# Reading an antibody interface on a RelE/ParE family toxin

The target is a type II toxin-antitoxin system RelE/ParE family toxin from Acidobacteriota.

Target sequence: MKQIRFDPNVPAEVRSIGQQTALQILTALHRYAETGVGSVKPLSGEFEGLLRLRVGNYRVLFDETEDTITVHRVLDRKDAYR

Starting antibody, heavy (H:) and light (L:) variable domains, each numbered sequentially: VH: EVQLVESGGGLVQPGGSLRLSCAASGFTLSLYAIHWVRQAPGKGLEWVGAINLIINRANYADSVKGRFTISADTSKNTAYLQMNSLRAEDTAVYYCARDLELLGPGYFAYWGQGTLVTVSS VL: DIQMTQSPSSLSASVGDRVTITCRASQVISDDLAWYQQKPGKAPKLLIYAGDSLLSGVPSRFSGSGSGTDFTLTISSLQPEDFATYYCQQGYRRILTFGQGTKVEIK

This is the structural model for those sequences.
Amino acid sequence: MKQIRFDPNVPAEVRSIGQQTALQILTALHRYAETGVGSVKPLSGEFEGLLRLRVGNYRVLFDETEDTITVHRVLDRKDAYR
Amino acid sequence: EVQLVESGGGLVQPGGSLRLSCAASGFTLSLYAIHWVRQAPGKGLEWVGAINLIINRANYADSVKGRFTISADTSKNTAYLQMNSLRAEDTAVYYCARDLELLGPGYFAYWGQGTLVTVSS
Amino acid sequence: DIQMTQSPSSLSASVGDRVTITCRASQVISDDLAWYQQKPGKAPKLLIYAGDSLLSGVPSRFSGSGSGTDFTLTISSLQPEDFATYYCQQGYRRILTFGQGTKVEIK
């Protein structure tokens, strides 16, 4: 199972989300770190080298090494259209 | 609606400096990368660079690296292209552009009208 | 940097013709390719993204195909409003690059 690390801003981003939804996001991230299973796609262009995990309306932006997942952002898709 | 409006173009002498603005509306600037693309008269499109505010990263084409700087003021929802040490070959219409979708690689669905920069003695 | 090479540089065609424009990348870019149309004095307009995905509102006579290094834009039946310059662009790496353009002119 890979270690999960959060960039400094991520804990606050997660706390700003409703409790049930935040739990779903963290559960999906943990499952991916443990099993490699999840709605994950590699990104390209301006996001080259990063990956996105999709959980409902949220996108978890991260990178991955052999033993570590580093989460950079937790983004609400709805906010991108505002 | 998503809109981008460039401004700040004009005539400048070689070695001079100029700052372009890209005013954004209809979306939150900090959730996208803003790209600058230029087109010299009668020539094709050339990507200049971008600022990606989601990951706080800027990238530049080799032709402008070290001379141009892209920045943003999220409180004004505006991106900037600072151009220094200008050369005749920098003469072009400068466009700002935004990706089609969140976390997109750079499929420019939205463009401004362009602003002309002329570098001439 | 990934070099994008378009062929032909220009072509002449009649209304109703099938037009094919190719774009070759100097390295594999998966399907991270876009096609744009540009008319004189106007900003470019996105037609195709991700190699073959047609942007909403773009006529169905436009199609994209290919992957890896070789990509094609096809106009199945050329219309008067299609006389323009077309550009491909890769979105695979952080340094984005365009092809040199293909001008489609009326015969």

Every structure and every outcome described here was computed, not measured in a laboratory.

## CDR-H1 and the target's C-terminal tail

Step 1 was H:Thr28Met. H:Thr28 sits in CDR-H1, where it came only marginally near the target's last residue, Arg82. By the score, the variant was level with the starting design, which therefore remained the incumbent. H:Met28 formed a backbone-to-backbone hydrogen bond with Arg82, but its longer side chain added no listed contact of its own. That may be why little changed.

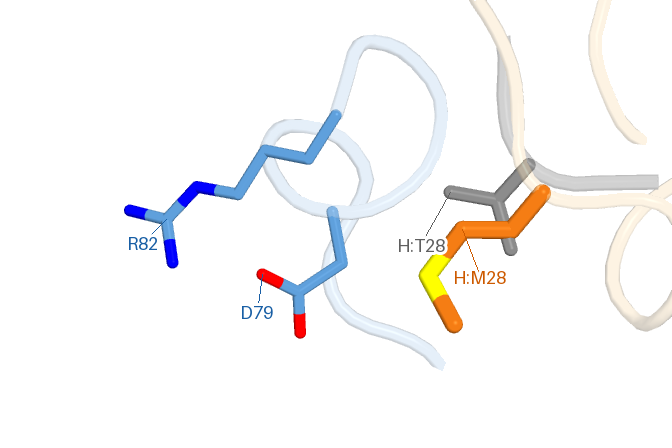
H:Thr28Met beside the target's Asp79 and Arg82, with the old side chain in gray, the new one in orange and the target's residues in blue. These views use one predicted model apiece and draw its polar contacts as dashes; some don't hold up in repeat predictions, and the text doesn't count them.

Step 2 joined H:Thr28Val + H:Leu53Asp + H:Asn59Thr. H:Thr28 again lay at the edge of Arg82. In CDR-H2, H:Leu53 and H:Asn59 had equally marginal contact with the target's Arg73 and Glu46, respectively. The trio was inferior by the score, and the incumbent stayed. H:Val28 came near both Asp79 and Arg82, while H:Asp53 and H:Thr59 kept the same slight contacts as their predecessors. These contacts do not explain the result, and no single substitution can be blamed.

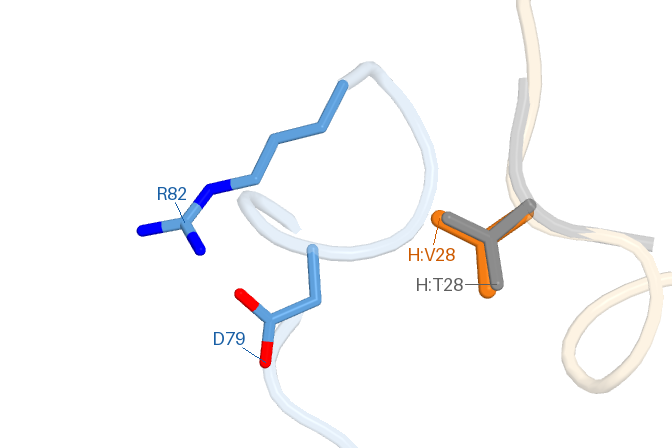
H:Thr28Val beside the target's Asp79 and Arg82.

Step 3 joined H:Tyr32Arg + L:Asp52Ser + L:Tyr92Lys. H:Tyr32, in CDR-H1, packed against the target's Ala80 and hydrogen-bonded to its backbone. L:Asp52, in CDR-L2, had no steady contact with the target. L:Tyr92, in CDR-L3, paired backbone to backbone with the target's Gly45. Together the three were superior by the score and became the new incumbent. H:Arg32 kept the hydrogen bond to Ala80's backbone but not the packing, L:Ser52 still touched nothing, and L:Lys92 kept the pairing with Gly45. Two contacts elsewhere disappeared: H:Ile55 against Phe47, and a backbone pairing between H:Pro105 and Glu46. The gain may reflect charge, since the trio made the binder more positive and the target's nearby loop carries Glu46 and Glu48. The step does not show which substitution mattered.

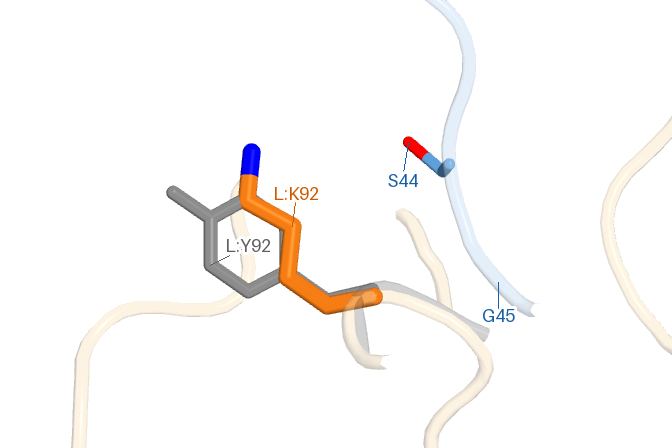
L:Tyr92Lys beside the target's Ser44 and Gly45.

## CDR-L3 and the target's Gly45 to Glu48 loop

Step 4 was L:Lys92Ser, which tested one of the newly adopted residues alone. L:Lys92's listed contact was its backbone pairing with Gly45. The serine variant proved inferior by the score, so lysine stayed. L:Ser92 preserved the pairing, but the neighboring L:Arg93 lost its salt bridge with Glu48. Removing a positive charge close to an acidic loop plausibly cost something here.

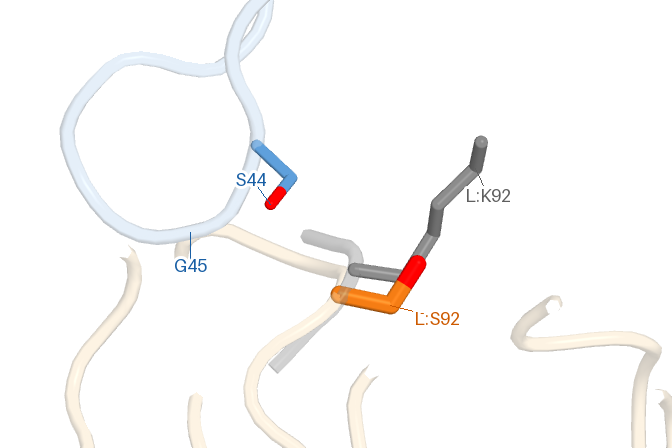
L:Lys92Ser beside the target's Ser44 and Gly45.

Step 5 joined H:Gly104Arg + H:Pro105Met + L:Lys92Gln. In CDR-H3, H:Gly104 lay at the margin of Glu46 and Phe47, and H:Pro105 packed against Ser44. L:Lys92 again paired with Gly45 through its backbone. The incumbent survived, because the combination was inferior by the score. H:Arg104 came only marginally near Glu46, H:Met105 still packed against Ser44, and L:Gln92 kept the backbone pairing. H:Asn52 even gained packing against Glu46. Losing the lysine's charge may have contributed, but the three effects cannot be separated.

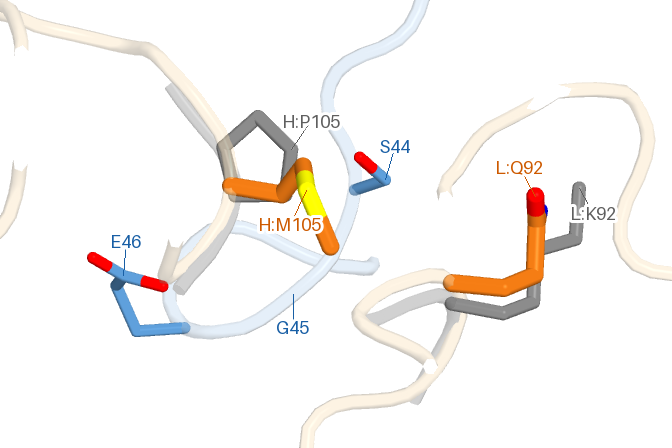
H:Pro105Met and L:Lys92Gln beside the target's Ser44, Gly45 and Glu46.

Step 6 was L:Arg94Ser. L:Arg94, also in CDR-L3, made backbone hydrogen bonds to Gly45 and Glu48 and packed against Glu48. The score put this variant level with the incumbent, which was retained. L:Ser94 kept both backbone bonds and added a hydrogen bond to Glu48. A small polar residue could apparently stand in for the arginine at this position.

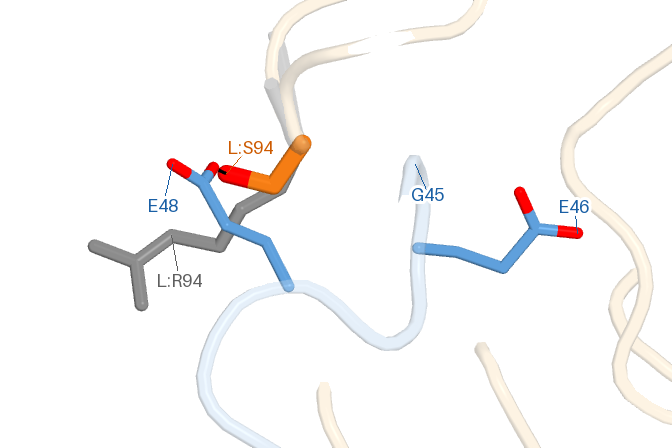
L:Arg94Ser beside the target's Gly45, Glu46 and Glu48.

## CDR-H2 and CDR-L3 around Glu46 and Glu48

Step 7 was H:Asn52Phe. H:Asn52, in CDR-H2, hydrogen-bonded to Glu46's backbone and packed against Phe47. The change was far inferior by the score and was not adopted. With H:Phe52 in place, the modelled binding arrangement was too uncertain for contacts to be read. Phenylalanine's side chain cannot form the hydrogen bond that asparagine's did, which is a likely part of the cost.

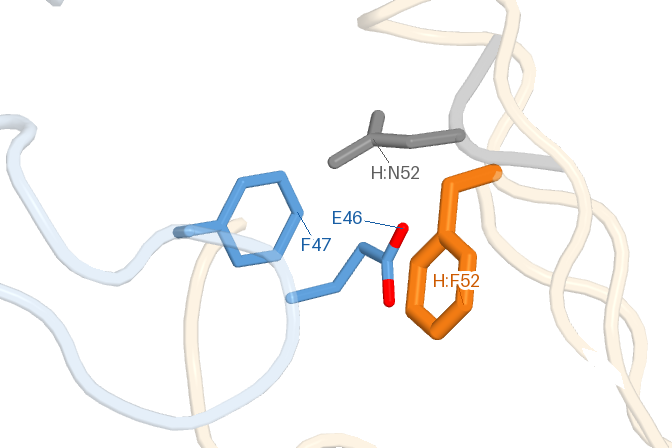
H:Asn52Phe beside the target's Glu46 and Phe47.

Step 8 was L:Arg93Gly. L:Arg93 packed against Glu48 and formed a salt bridge with it. Glycine was inferior by the score, leaving the incumbent in place. L:Gly93 kept only marginal contact with Gly45, Glu46 and Glu48. New contacts with Glu46, packing by H:Asn52 and a hydrogen bond from H:Arg57 to the backbone, did not make up the difference. The simplest inference is that the lost charge pairing mattered.

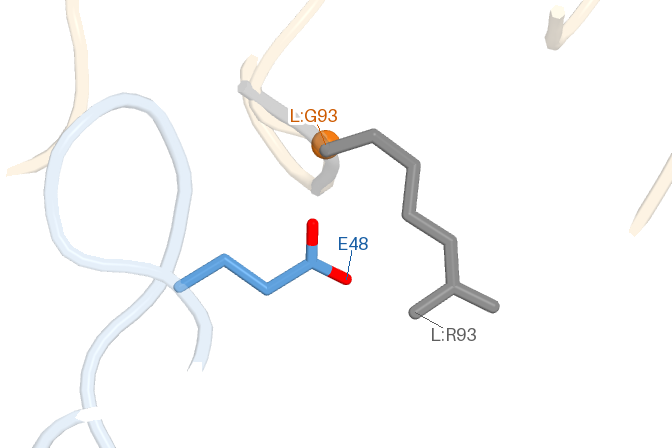
L:Arg93Gly beside the target's Glu48.

## The C-terminal tail and the hydrophobic patch

Step 9 was H:Thr28Asp. In the incumbent, H:Thr28 paired backbone to backbone with Arg82. Aspartate was superior by the score and was carried forward. H:Asp28 kept the pairing, packed against Arg82 and formed a salt bridge with it. H:Leu31 also gained packing against Arg82, and H:Leu102 against Asp79. An acidic side chain facing a basic one is the probable reason, and it is something neither methionine nor valine could offer.

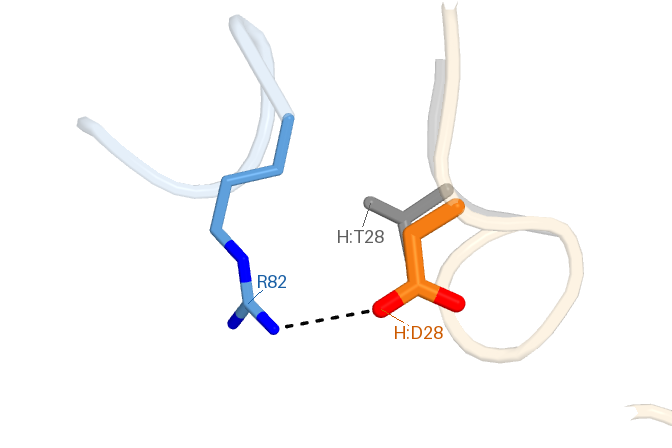
H:Thr28Asp beside the target's Arg82.

Step 10 was H:Leu103Arg. H:Leu103, in CDR-H3, packed against Phe47, Arg59, Leu61 and Leu75. The arginine variant was far inferior by the score, and leucine stayed. H:Arg103 left all four and came only marginally near Ser44. H:Asp28 lost its backbone pairing with, and packing on, Arg82, and H:Leu31 lost Asp79. New contacts from H:Arg32 and H:Arg57 did not compensate. A positive charge probably suits this patch poorly, since it is largely greasy and already holds Arg59.

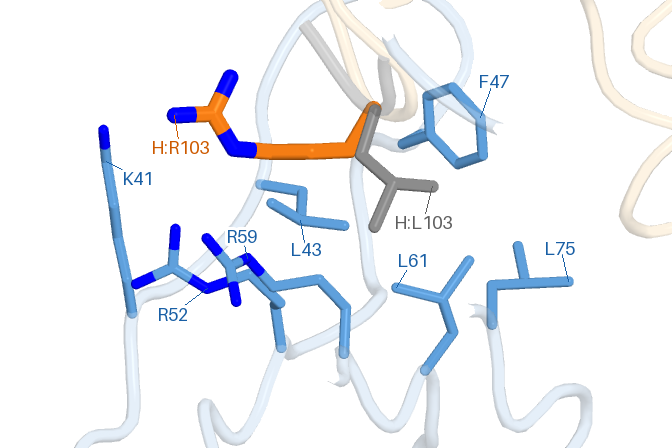
H:Leu103Arg beside the target's Lys41, Leu43, Phe47, Arg52, Arg59, Leu61 and Leu75.

## Glu48 again, then CDR-H3 beside Arg59

Step 11 was L:Arg93Gly once more, now in the incumbent carrying H:Asp28. L:Arg93 still packed against Glu48 and held its salt bridge. Again the variant was inferior by the score, and arginine remained. L:Gly93 was only marginally near Gly45 and Glu48, and L:Arg94 lost its backbone pairing with Gly45. The repeat supports the earlier inference that Glu48 favors a positive partner here.

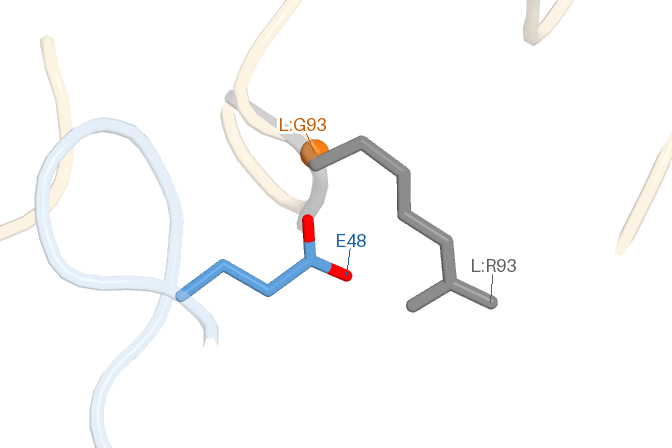
L:Arg93Gly, in the later incumbent, beside the target's Glu48.

Step 12 was H:Leu102His. H:Leu102, in CDR-H3, packed against Asp79 and Ala80. Histidine was superior by the score, and the variant became the incumbent. H:His102 kept both packing contacts and added a hydrogen bond to Arg59. H:Ile55 regained Phe47, and H:Arg57 bonded to Glu48's backbone, although H:Leu103 lost Leu75 and H:Gly106 lost a backbone bond to Glu46. The likely advantage was a polar group that could bond to Arg59 without giving up the packing.

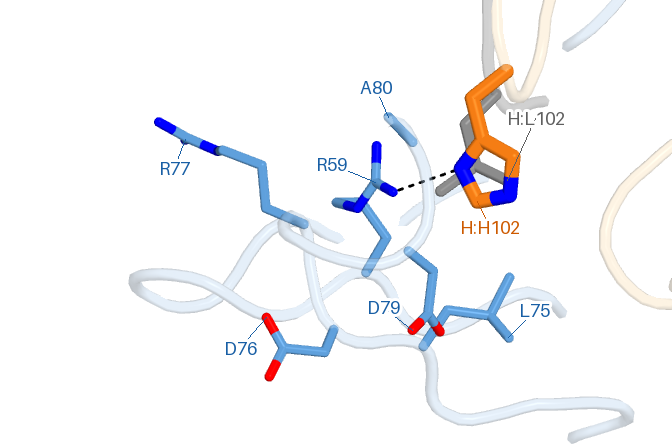
H:Leu102His beside the target's Arg59, Leu75, Asp76, Arg77, Asp79 and Ala80.

## CDR-H2 over Phe47

Step 13 was H:Ile54Trp. H:Ile54 packed against Phe47 and made a backbone hydrogen bond to Arg73. Tryptophan was far inferior by the score, so isoleucine stayed. H:Trp54 actually touched more: Phe47, Leu61, Arg73 and Leu75, with the backbone bond intact. Elsewhere, however, H:Asp28 lost its salt bridge with Arg82, H:Leu31 lost Asp79 and H:His35 lost its packing on Glu46. The larger side chain may have fitted only by disturbing the surrounding contacts.

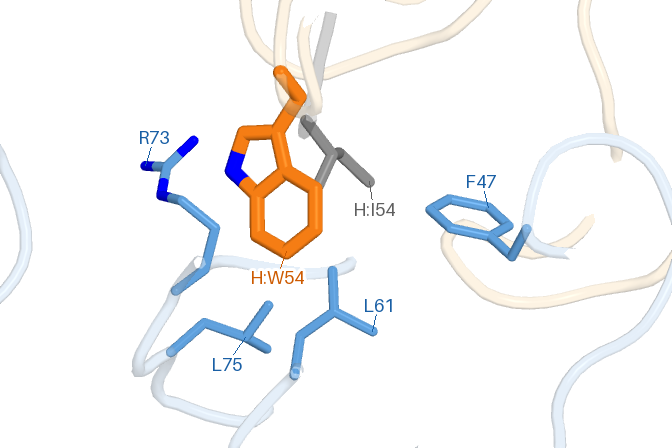
H:Ile54Trp beside the target's Phe47, Leu61, Arg73 and Leu75.

Step 14 was H:Ile55Phe. H:Ile55 packed against Phe47 and Leu50. This substitution, too, was far inferior by the score, and the incumbent held. H:Phe55 kept both partners and reached Leu61 and His72 as well. Meanwhile H:His102 lost its hydrogen bond to Arg59 and its packing on Asp79, and H:Leu31 lost Arg82. Here, too, extra bulk may have cost more than its added contacts returned.

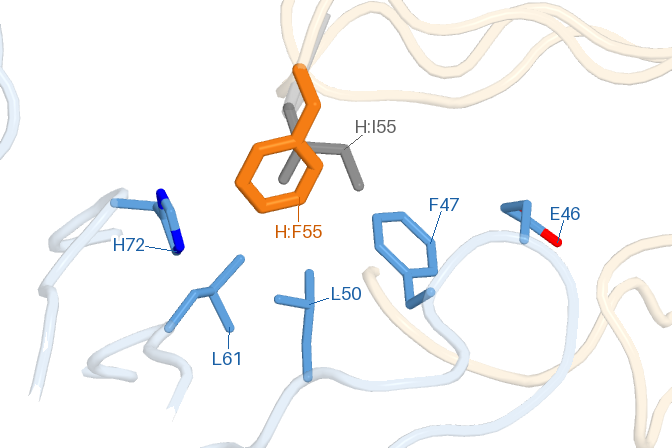
H:Ile55Phe beside the target's Glu46, Phe47, Leu50, Leu61 and His72.

## CDR-H3 and CDR-H2 around Glu46

Step 15 was H:Asp99Tyr. H:Asp99, in CDR-H3, sat close to Glu46, a residue of the same charge. Even so, tyrosine was inferior by the score, and aspartate stayed. H:Tyr99 packed against Glu46 and hydrogen-bonded to both its side chain and its backbone. In exchange, H:Asn52 lost its bond to Glu46's backbone, H:His102 its bond to Arg59, and L:Arg94 a salt bridge with Glu48. The larger tyrosine may have gained its contacts at its neighbors' expense.

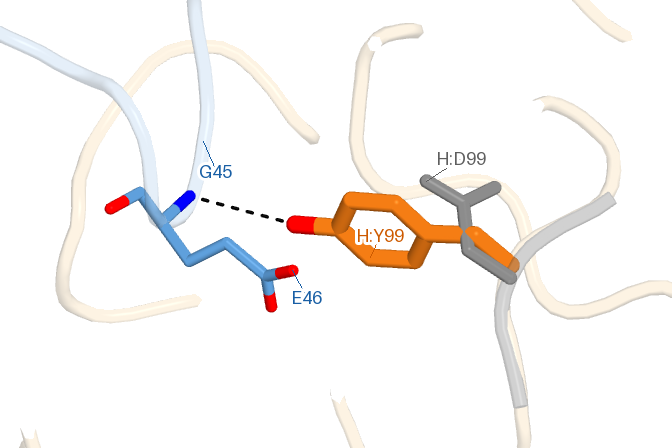
H:Asp99Tyr beside the target's Gly45 and Glu46.

Step 16 joined H:Arg57Tyr + H:Gly106Asn + L:Asp32His. H:Arg57, in CDR-H2, hydrogen-bonded to Glu48's backbone. H:Gly106, in CDR-H3, was marginally near Glu46, and L:Asp32, in CDR-L1, hydrogen-bonded to Ser44. The combination was far inferior by the score and was not adopted. H:Tyr57 packed against Glu46 instead, H:Asn106 hydrogen-bonded to Glu46, and L:His32 kept the bond to Ser44. H:Asn52 lost its bond to Glu46's backbone, and H:His102 its bond to Arg59. Losing the arginine's charge beside two glutamates may have hurt, but the step isolates none of the three.

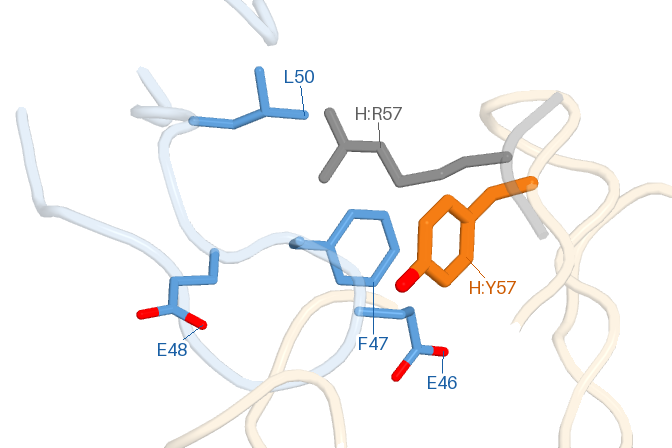
H:Arg57Tyr beside the target's Glu46, Phe47, Glu48 and Leu50.

## The overall best design

The best design was the incumbent from step 12. It carried H:Thr28Asp + H:Tyr32Arg + H:Leu102His + L:Asp52Ser + L:Tyr92Lys and was far superior to the starting design by the score.

Final design: VH: EVQLVESGGGLVQPGGSLRLSCAASGFDLSLRAIHWVRQAPGKGLEWVGAINLIINRANYADSVKGRFTISADTSKNTAYLQMNSLRAEDTAVYYCARDLEHLGPGYFAYWGQGTLVTVSS VL: DIQMTQSPSSLSASVGDRVTITCRASQVISDDLAWYQQKPGKAPKLLIYAGSSLLSGVPSRFSGSGSGTDFTLTISSLQPEDFATYYCQQGKRRILTFGQGTKVEIK

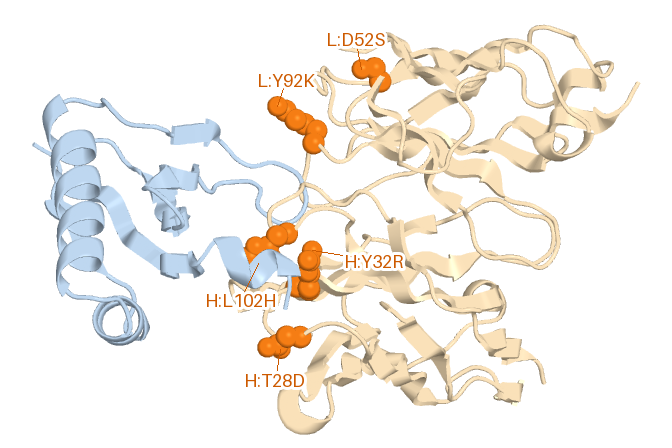
The whole final complex, with the target in pale blue, the binder in pale orange and the side chains that differ from the start as orange spheres.

## What this target wants from a binder

The predictions favor matching charge at the two edges of the site. At the tail, H:28 is best acidic, facing Arg82; methionine there changed nothing, and valine was tried only in company. At the acidic loop, L:93 should stay arginine for Glu48, a preference seen in two backgrounds. Lysine is favored over serine at L:92, while L:94 tolerates serine. Arginine at H:32 belongs to the best design, but its own contribution was never isolated.

Between those edges, the site wants compact, greasy side chains. H:103 should remain leucine, and a charge there is best avoided. Isoleucine is favored at H:54 and H:55, where a larger aromatic added contacts yet was predicted to do far worse. H:102 does best with histidine, which can pack and also bond to Arg59.

Around Glu46, asparagine at H:52 is worth protecting for its hydrogen bond to the backbone, and phenylalanine should be avoided there. Aspartate at H:99 is favored over tyrosine despite its like charge. Keeping arginine at H:57 is prudent but less certain, because its replacement came with two other changes. The broader lesson is that a new contact helps only if the surrounding ones survive it.